The target was the DUF2498 domain-containing protein from Alteromonadales.

Target sequence: MTNEKQTITSADLIVVANAQLPEHEDFIEGVKVESVAEQHGVITFKGESFLDGNGLPTAKSMIAFNLYKWLCHHLSSKYTLVD

Starting nanobody, numbered sequentially along the chain: EVKLVESGGGLVQPGGSLRLSCAASGFTFSSYDMGWYRQTPGKQRDLVADIDTNGSTEYGDSVKGRFTISRDNTKNTVYLQMNSLKPEDTAVYYCARDDFANGVLSFYWGQGTQVTVSS

All structures and binding outcomes here were computer predictions, not laboratory measurements.

Asp33Tyr, in CDR1, was computed to be strongly unfavorable against the starting design, which served as the reference. The aspartate had formed a salt bridge with target Lys69, and with tyrosine the binder could not be placed reliably. Lost charge, added bulk or both may have been responsible.

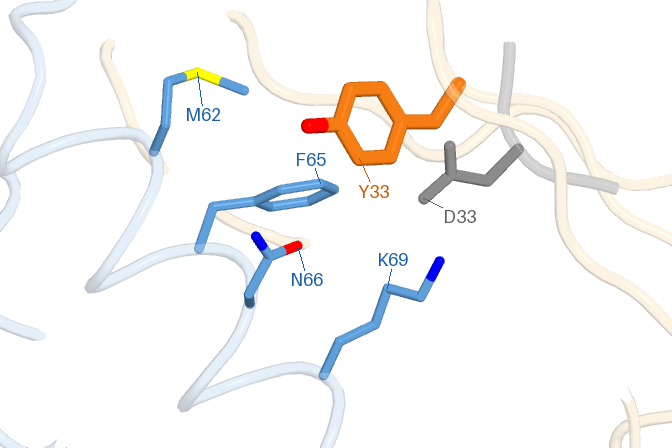
Asp33Tyr near target Phe65, Asn66 and Lys69, with the old side chain in gray, the new one in orange and target residues in blue. In every panel, a dashed line is a polar contact in that particular model; the text goes by what most predictions agree on, which may be fewer bonds.

Phe100Val, in CDR3, was computed to be unfavorable. Both side chains lay against target Phe65, but the small, branched valine probably covered that ring less well than another aromatic did.

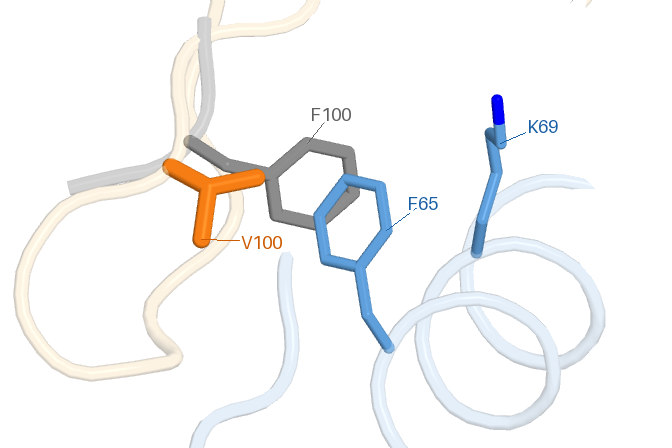
Phe100Val with target Phe65 and Lys69.

In CDR2, Asp50Ile was computed to be unfavorable. Isoleucine still touched target His73 but gave up the salt bridge to Lys69. The binder shifted, gaining framework contacts with target His40 while losing hydrogen bonds to Lys5, Glu38 and His73. A polar link to Lys69 seemed to help hold the orientation.

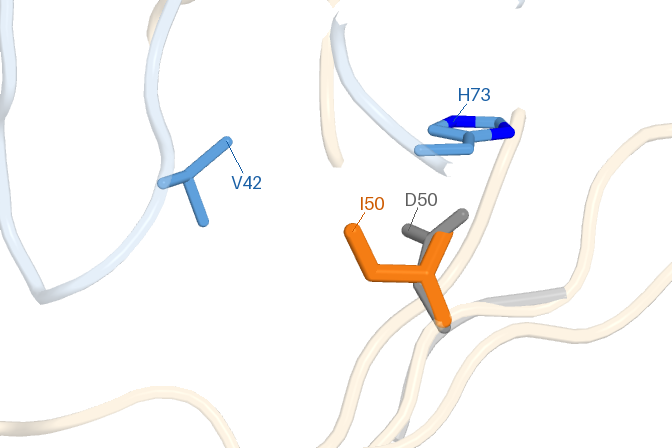
Asp50Ile with target Val42 and His73, the old binder overlaid on the new pose.

The CDR3 variant Leu105Thr+Phe107Asn was computed to be highly unfavorable. Leucine had rested against target Thr44, Lys69 and Cys72, and phenylalanine against Val42 and Cys72. The smaller, polar pair gave no dependable binding pose, plausibly because hydrophobic cover was lost, though neither substitution could be blamed alone.

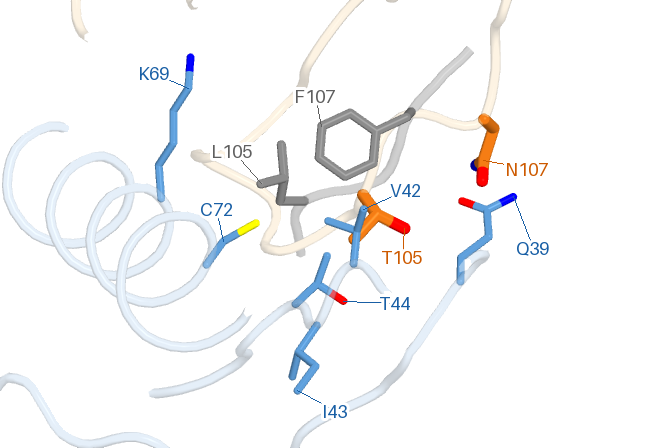
Leu105Thr+Phe107Asn overlaid on the earlier pose, with target Val42, Thr44, Lys69 and Cys72.

Asp98Trp, in CDR3, was computed to be about neutral and was not kept. It traded a salt bridge with target Lys69 for packing across Phe65, Lys69, Cys72 and His73, while binder Leu105 exchanged target Lys69 and Cys72 for Phe65 and Tyr68. The gains and losses apparently cancelled.

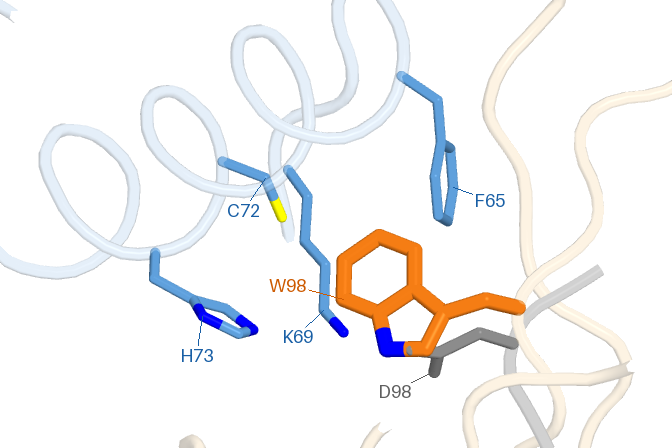
Asp98Trp with target Phe65, Lys69, Cys72 and His73.

Ser56Asn, in CDR2, was computed to be favorable, and this variant became the reference. Neither residue made lasting contact with the target. Elsewhere, binder Trp109 reached target Gln39 and binder Gln44 left target His40, but these small changes did not clearly explain the gain.

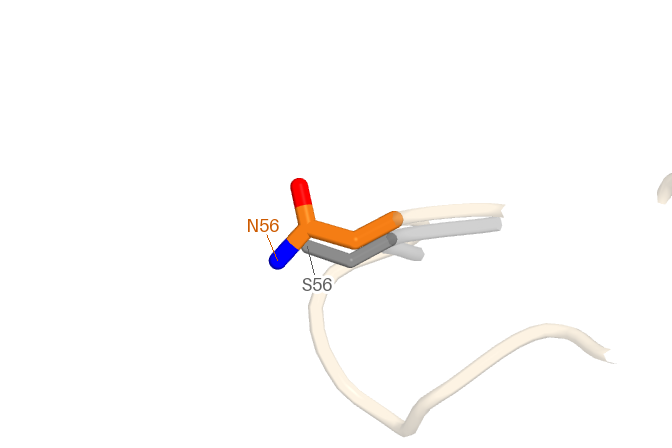
Ser56Asn, with no target residue near enough to draw.

The CDR3 substitution Val104Gln was computed to be favorable and joined Asn56 in the reference. Glutamine kept valine's contact with target Lys46 and added a hydrogen bond to Thr44, while binder Phe107 gained contact with target Gln39. A longer side chain with an amide tip appeared to suit this polar stretch of strand.

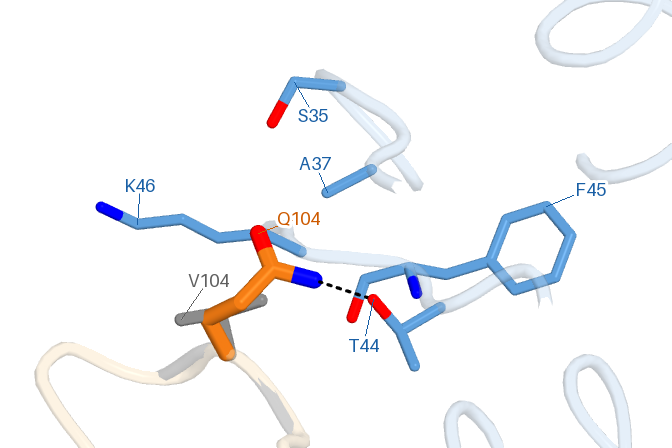
Val104Gln with target Thr44, Phe45 and Lys46.

Asp33Gln+Glu58Tyr, spanning CDR1 and CDR2, was computed to be unfavorable. Gln33 touched target Phe65 but reduced the Lys69 salt bridge to a hydrogen bond. Tyr58 lost the glutamate's hydrogen bond and packing with target His73, and binder Asp46 lost its salt bridge to target Lys5. Removing either of the two substituted acids could have caused the decline.

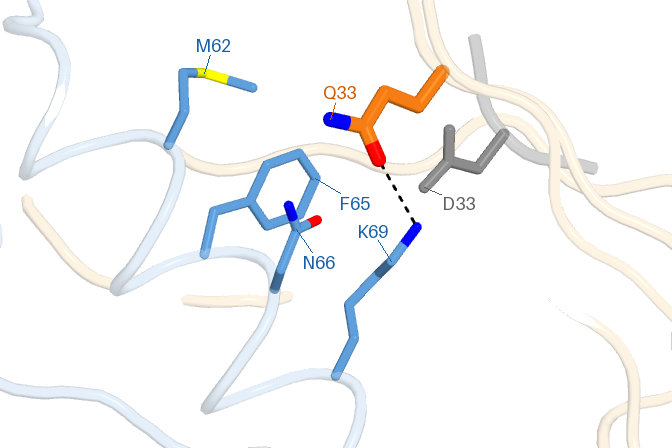
Asp33Gln with target Met62, Phe65, Asn66 and Lys69.

For Asp99Ser, in CDR3, the effect was computed to be unfavorable. Aspartate had no stable target contact, and serine only grazed target Phe65. Binder Phe107 lost its packing and backbone hydrogen bond with target Gln39, suggesting an indirect effect on loop shape.

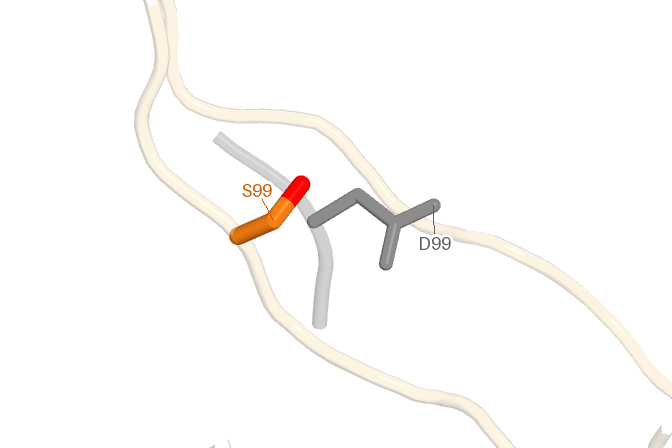
Asp99Ser, with no target residue within drawing range.

Asn102Arg, in CDR3, was computed to be strongly unfavorable. Asparagine had made a backbone hydrogen bond to target Lys46, whereas arginine scarcely met that residue, and binder Phe107 lost target Gln39. A long, positive side chain beside a lysine may have unsettled the loop.

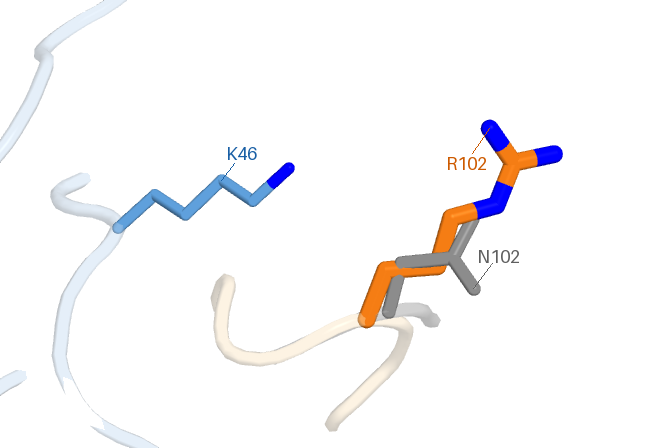
Asn102Arg with target Lys46.

The CDR3 variant Phe100Asn was computed to be unfavorable. Asparagine remained against target Phe65, but binder Gln104 lost its hydrogen bond to target Thr44, and binder Phe107 parted from target Gln39. Since both valine and asparagine fell short, the large aromatic ring was probably what mattered here.

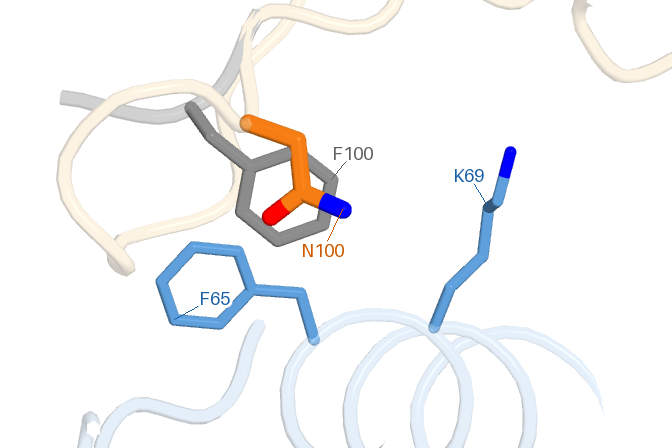
Phe100Asn with target Phe65 and Lys69.

Gln104Ile, in CDR3, was computed to be highly unfavorable. Like the original valine, isoleucine touched target Lys46 but offered no side-chain hydrogen bond to Thr44, and binder Phe107 lost its hold on target Gln39. This supported the inference that glutamine's polar tip was valuable.

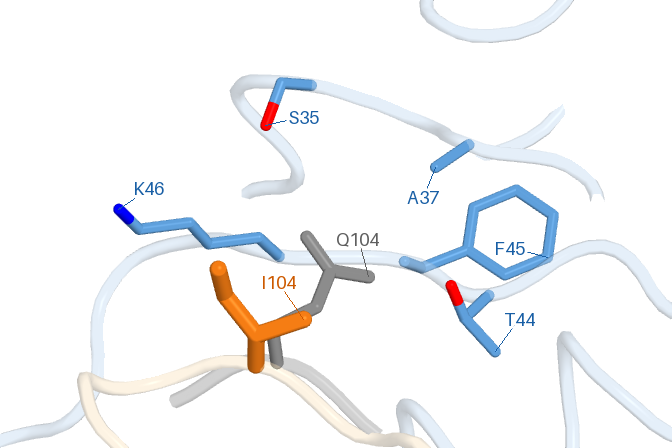
Gln104Ile with target Thr44, Phe45 and Lys46.

Further along CDR3, Ser106Asn was computed to be unfavorable. Serine had only brushed target Gln39, and asparagine made no persistent contact. However, binder Leu105 and Phe107 lost their backbone hydrogen bonds to target Thr44 and Gln39, respectively, so the larger side chain may have disturbed how the loop lay along the strands.

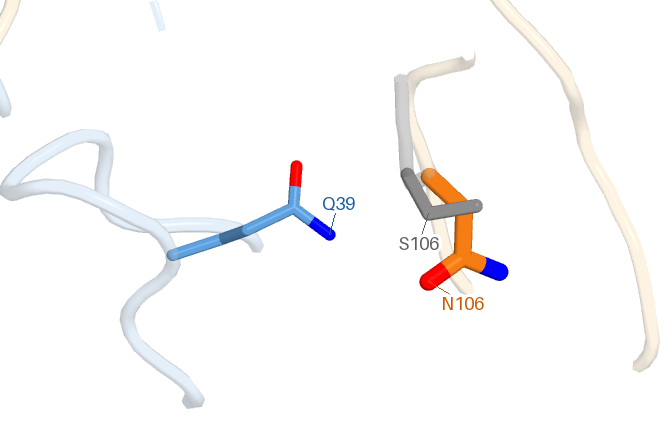
Ser106Asn with target Gln39.

Asp50Asn, in CDR2, was computed to make little difference, and the reference kept aspartate. Asparagine stayed against target His73 and replaced the Lys69 salt bridge with a hydrogen bond, although binder Tyr37 lost its hydrogen bond to His73. Set beside the isoleucine result, this suggested that polarity mattered more than charge at this position.

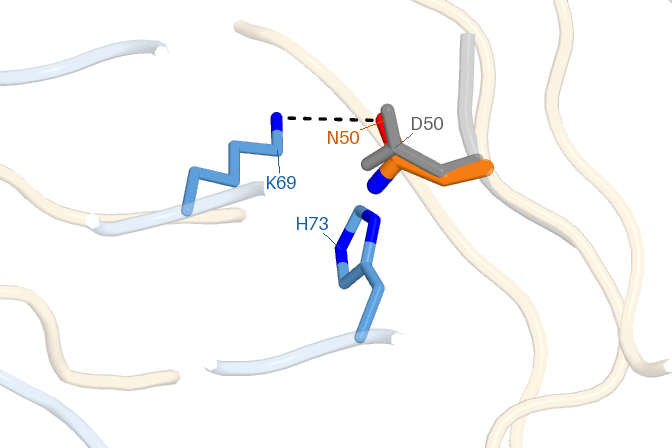
Asp50Asn with target Lys69 and His73.

Asp33Tyr+Asp50Gln, in CDR1 and CDR2, was computed to be strongly unfavorable. Both aspartates had paired with target Lys69, and without them no reliable complex emerged. Tyr33 alone had done the same in the starting design, so little could be concluded about Gln50.

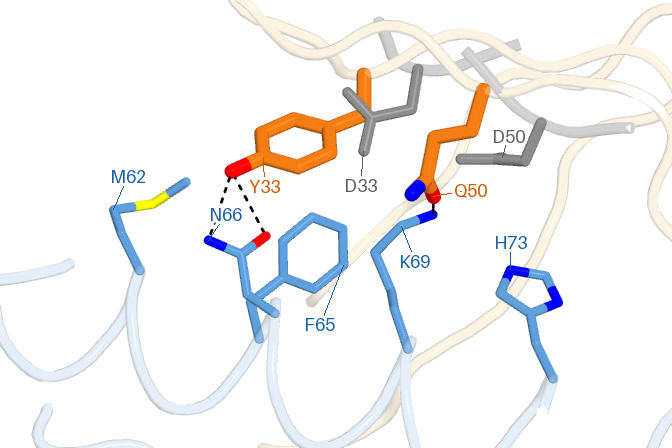
Asp33Tyr+Asp50Gln with target Phe65, Asn66, Lys69 and His73.

The CDR3 substitution Gly103Ser was computed to be unfavorable. Glycine had lightly touched target Phe45, Lys46, Ser49, Phe65 and Tyr68. Serine settled against Phe65 alone, and binder Phe107 no longer packed against target Gln39. The space or the backbone turn probably suited a residue with no side chain.

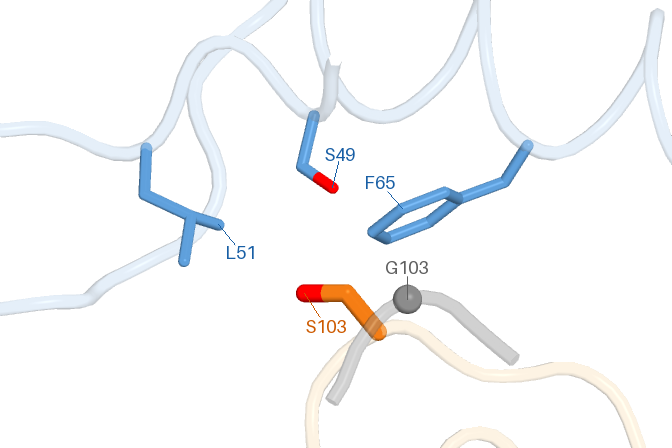
Gly103Ser with target Ser49, Leu51 and Phe65.

Ser106Gly, in CDR3, was computed to be highly unfavorable. A faint contact with target Gln39 gave way to one with Thr44, and binder Phe107 lost Gln39. Those changes hardly explained so large an effect. With asparagine also disfavored, serine may have supported the loop by being small yet less flexible than glycine.

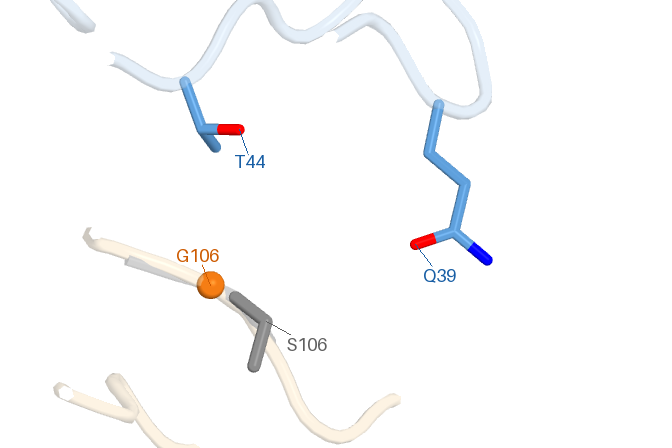
Ser106Gly with target Gln39 and Thr44.

Ala101Thr+Phe107Lys, both in CDR3, was computed to be favorable and became the reference. Position 101 had no consistent target contact before or after, and of phenylalanine's target partners, Gln39, Val42, Thr44 and Cys72, lysine kept only Val42. Binder Trp109 gained a hydrogen bond to Gln39, perhaps compensating, and binder Asp98 traded its Lys69 salt bridge for contact with target Phe65. Binder Tyr37 and Asp46 lost polar links to target His73 and Lys5. The contacts did not readily explain the gain, and neither substitution could be credited alone.

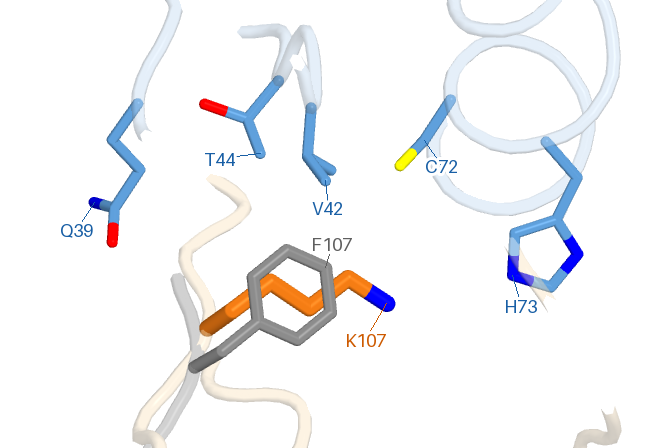
Phe107Lys with target Gln39, Val42, Thr44 and Cys72.

The best design carried Ser56Asn+Ala101Thr+Val104Gln+Phe107Lys. It was computed to be far more favorable than the start, and its interface was predicted with confidence.

Final sequence: EVKLVESGGGLVQPGGSLRLSCAASGFTFSSYDMGWYRQTPGKQRDLVADIDTNGNTEYGDSVKGRFTISRDNTKNTVYLQMNSLKPEDTAVYYCARDDFTNGQLSKYWGQGTQVTVSS

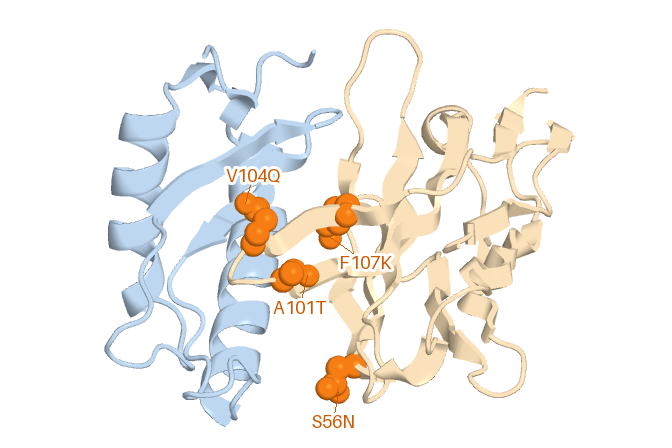
The whole final complex, with the target in pale blue, the binder in pale orange and side chains that differ from the start as orange spheres.

Overall, the predictions favored polar partners for the target's helical Lys69 and His73: aspartate at binder position 33, aspartate or asparagine at 50, and possibly glutamate at 58. The salt bridge from binder position 98 appeared dispensable. They also favored an aromatic ring at 100 against target Phe65, glutamine at 104 beside target Thr44, Phe45 and Lys46, and probably a hydrophobic residue at 105 against target Thr44, Phe65 and Cys72. Position 107 did not need to be aromatic, at least alongside Thr101, and Asn56 helped for reasons that stayed unclear. Binder framework residues Tyr37, Gln44, Arg45 and Trp109 met the target from Gln39 to Val42, though they were never varied.

The predictions disfavored tyrosine at binder position 33, branched nonpolar side chains at 50 and 104, smaller residues at 100, and small polar residues at 105 and 107 together. They also went against every replacement tried for Asp99, Asn102, Gly103 and Ser106. These residues made little side-chain contact with the target but probably shaped CDR3, whose backbone in the best design was hydrogen-bonded to target Thr44, Phe45 and Gly47.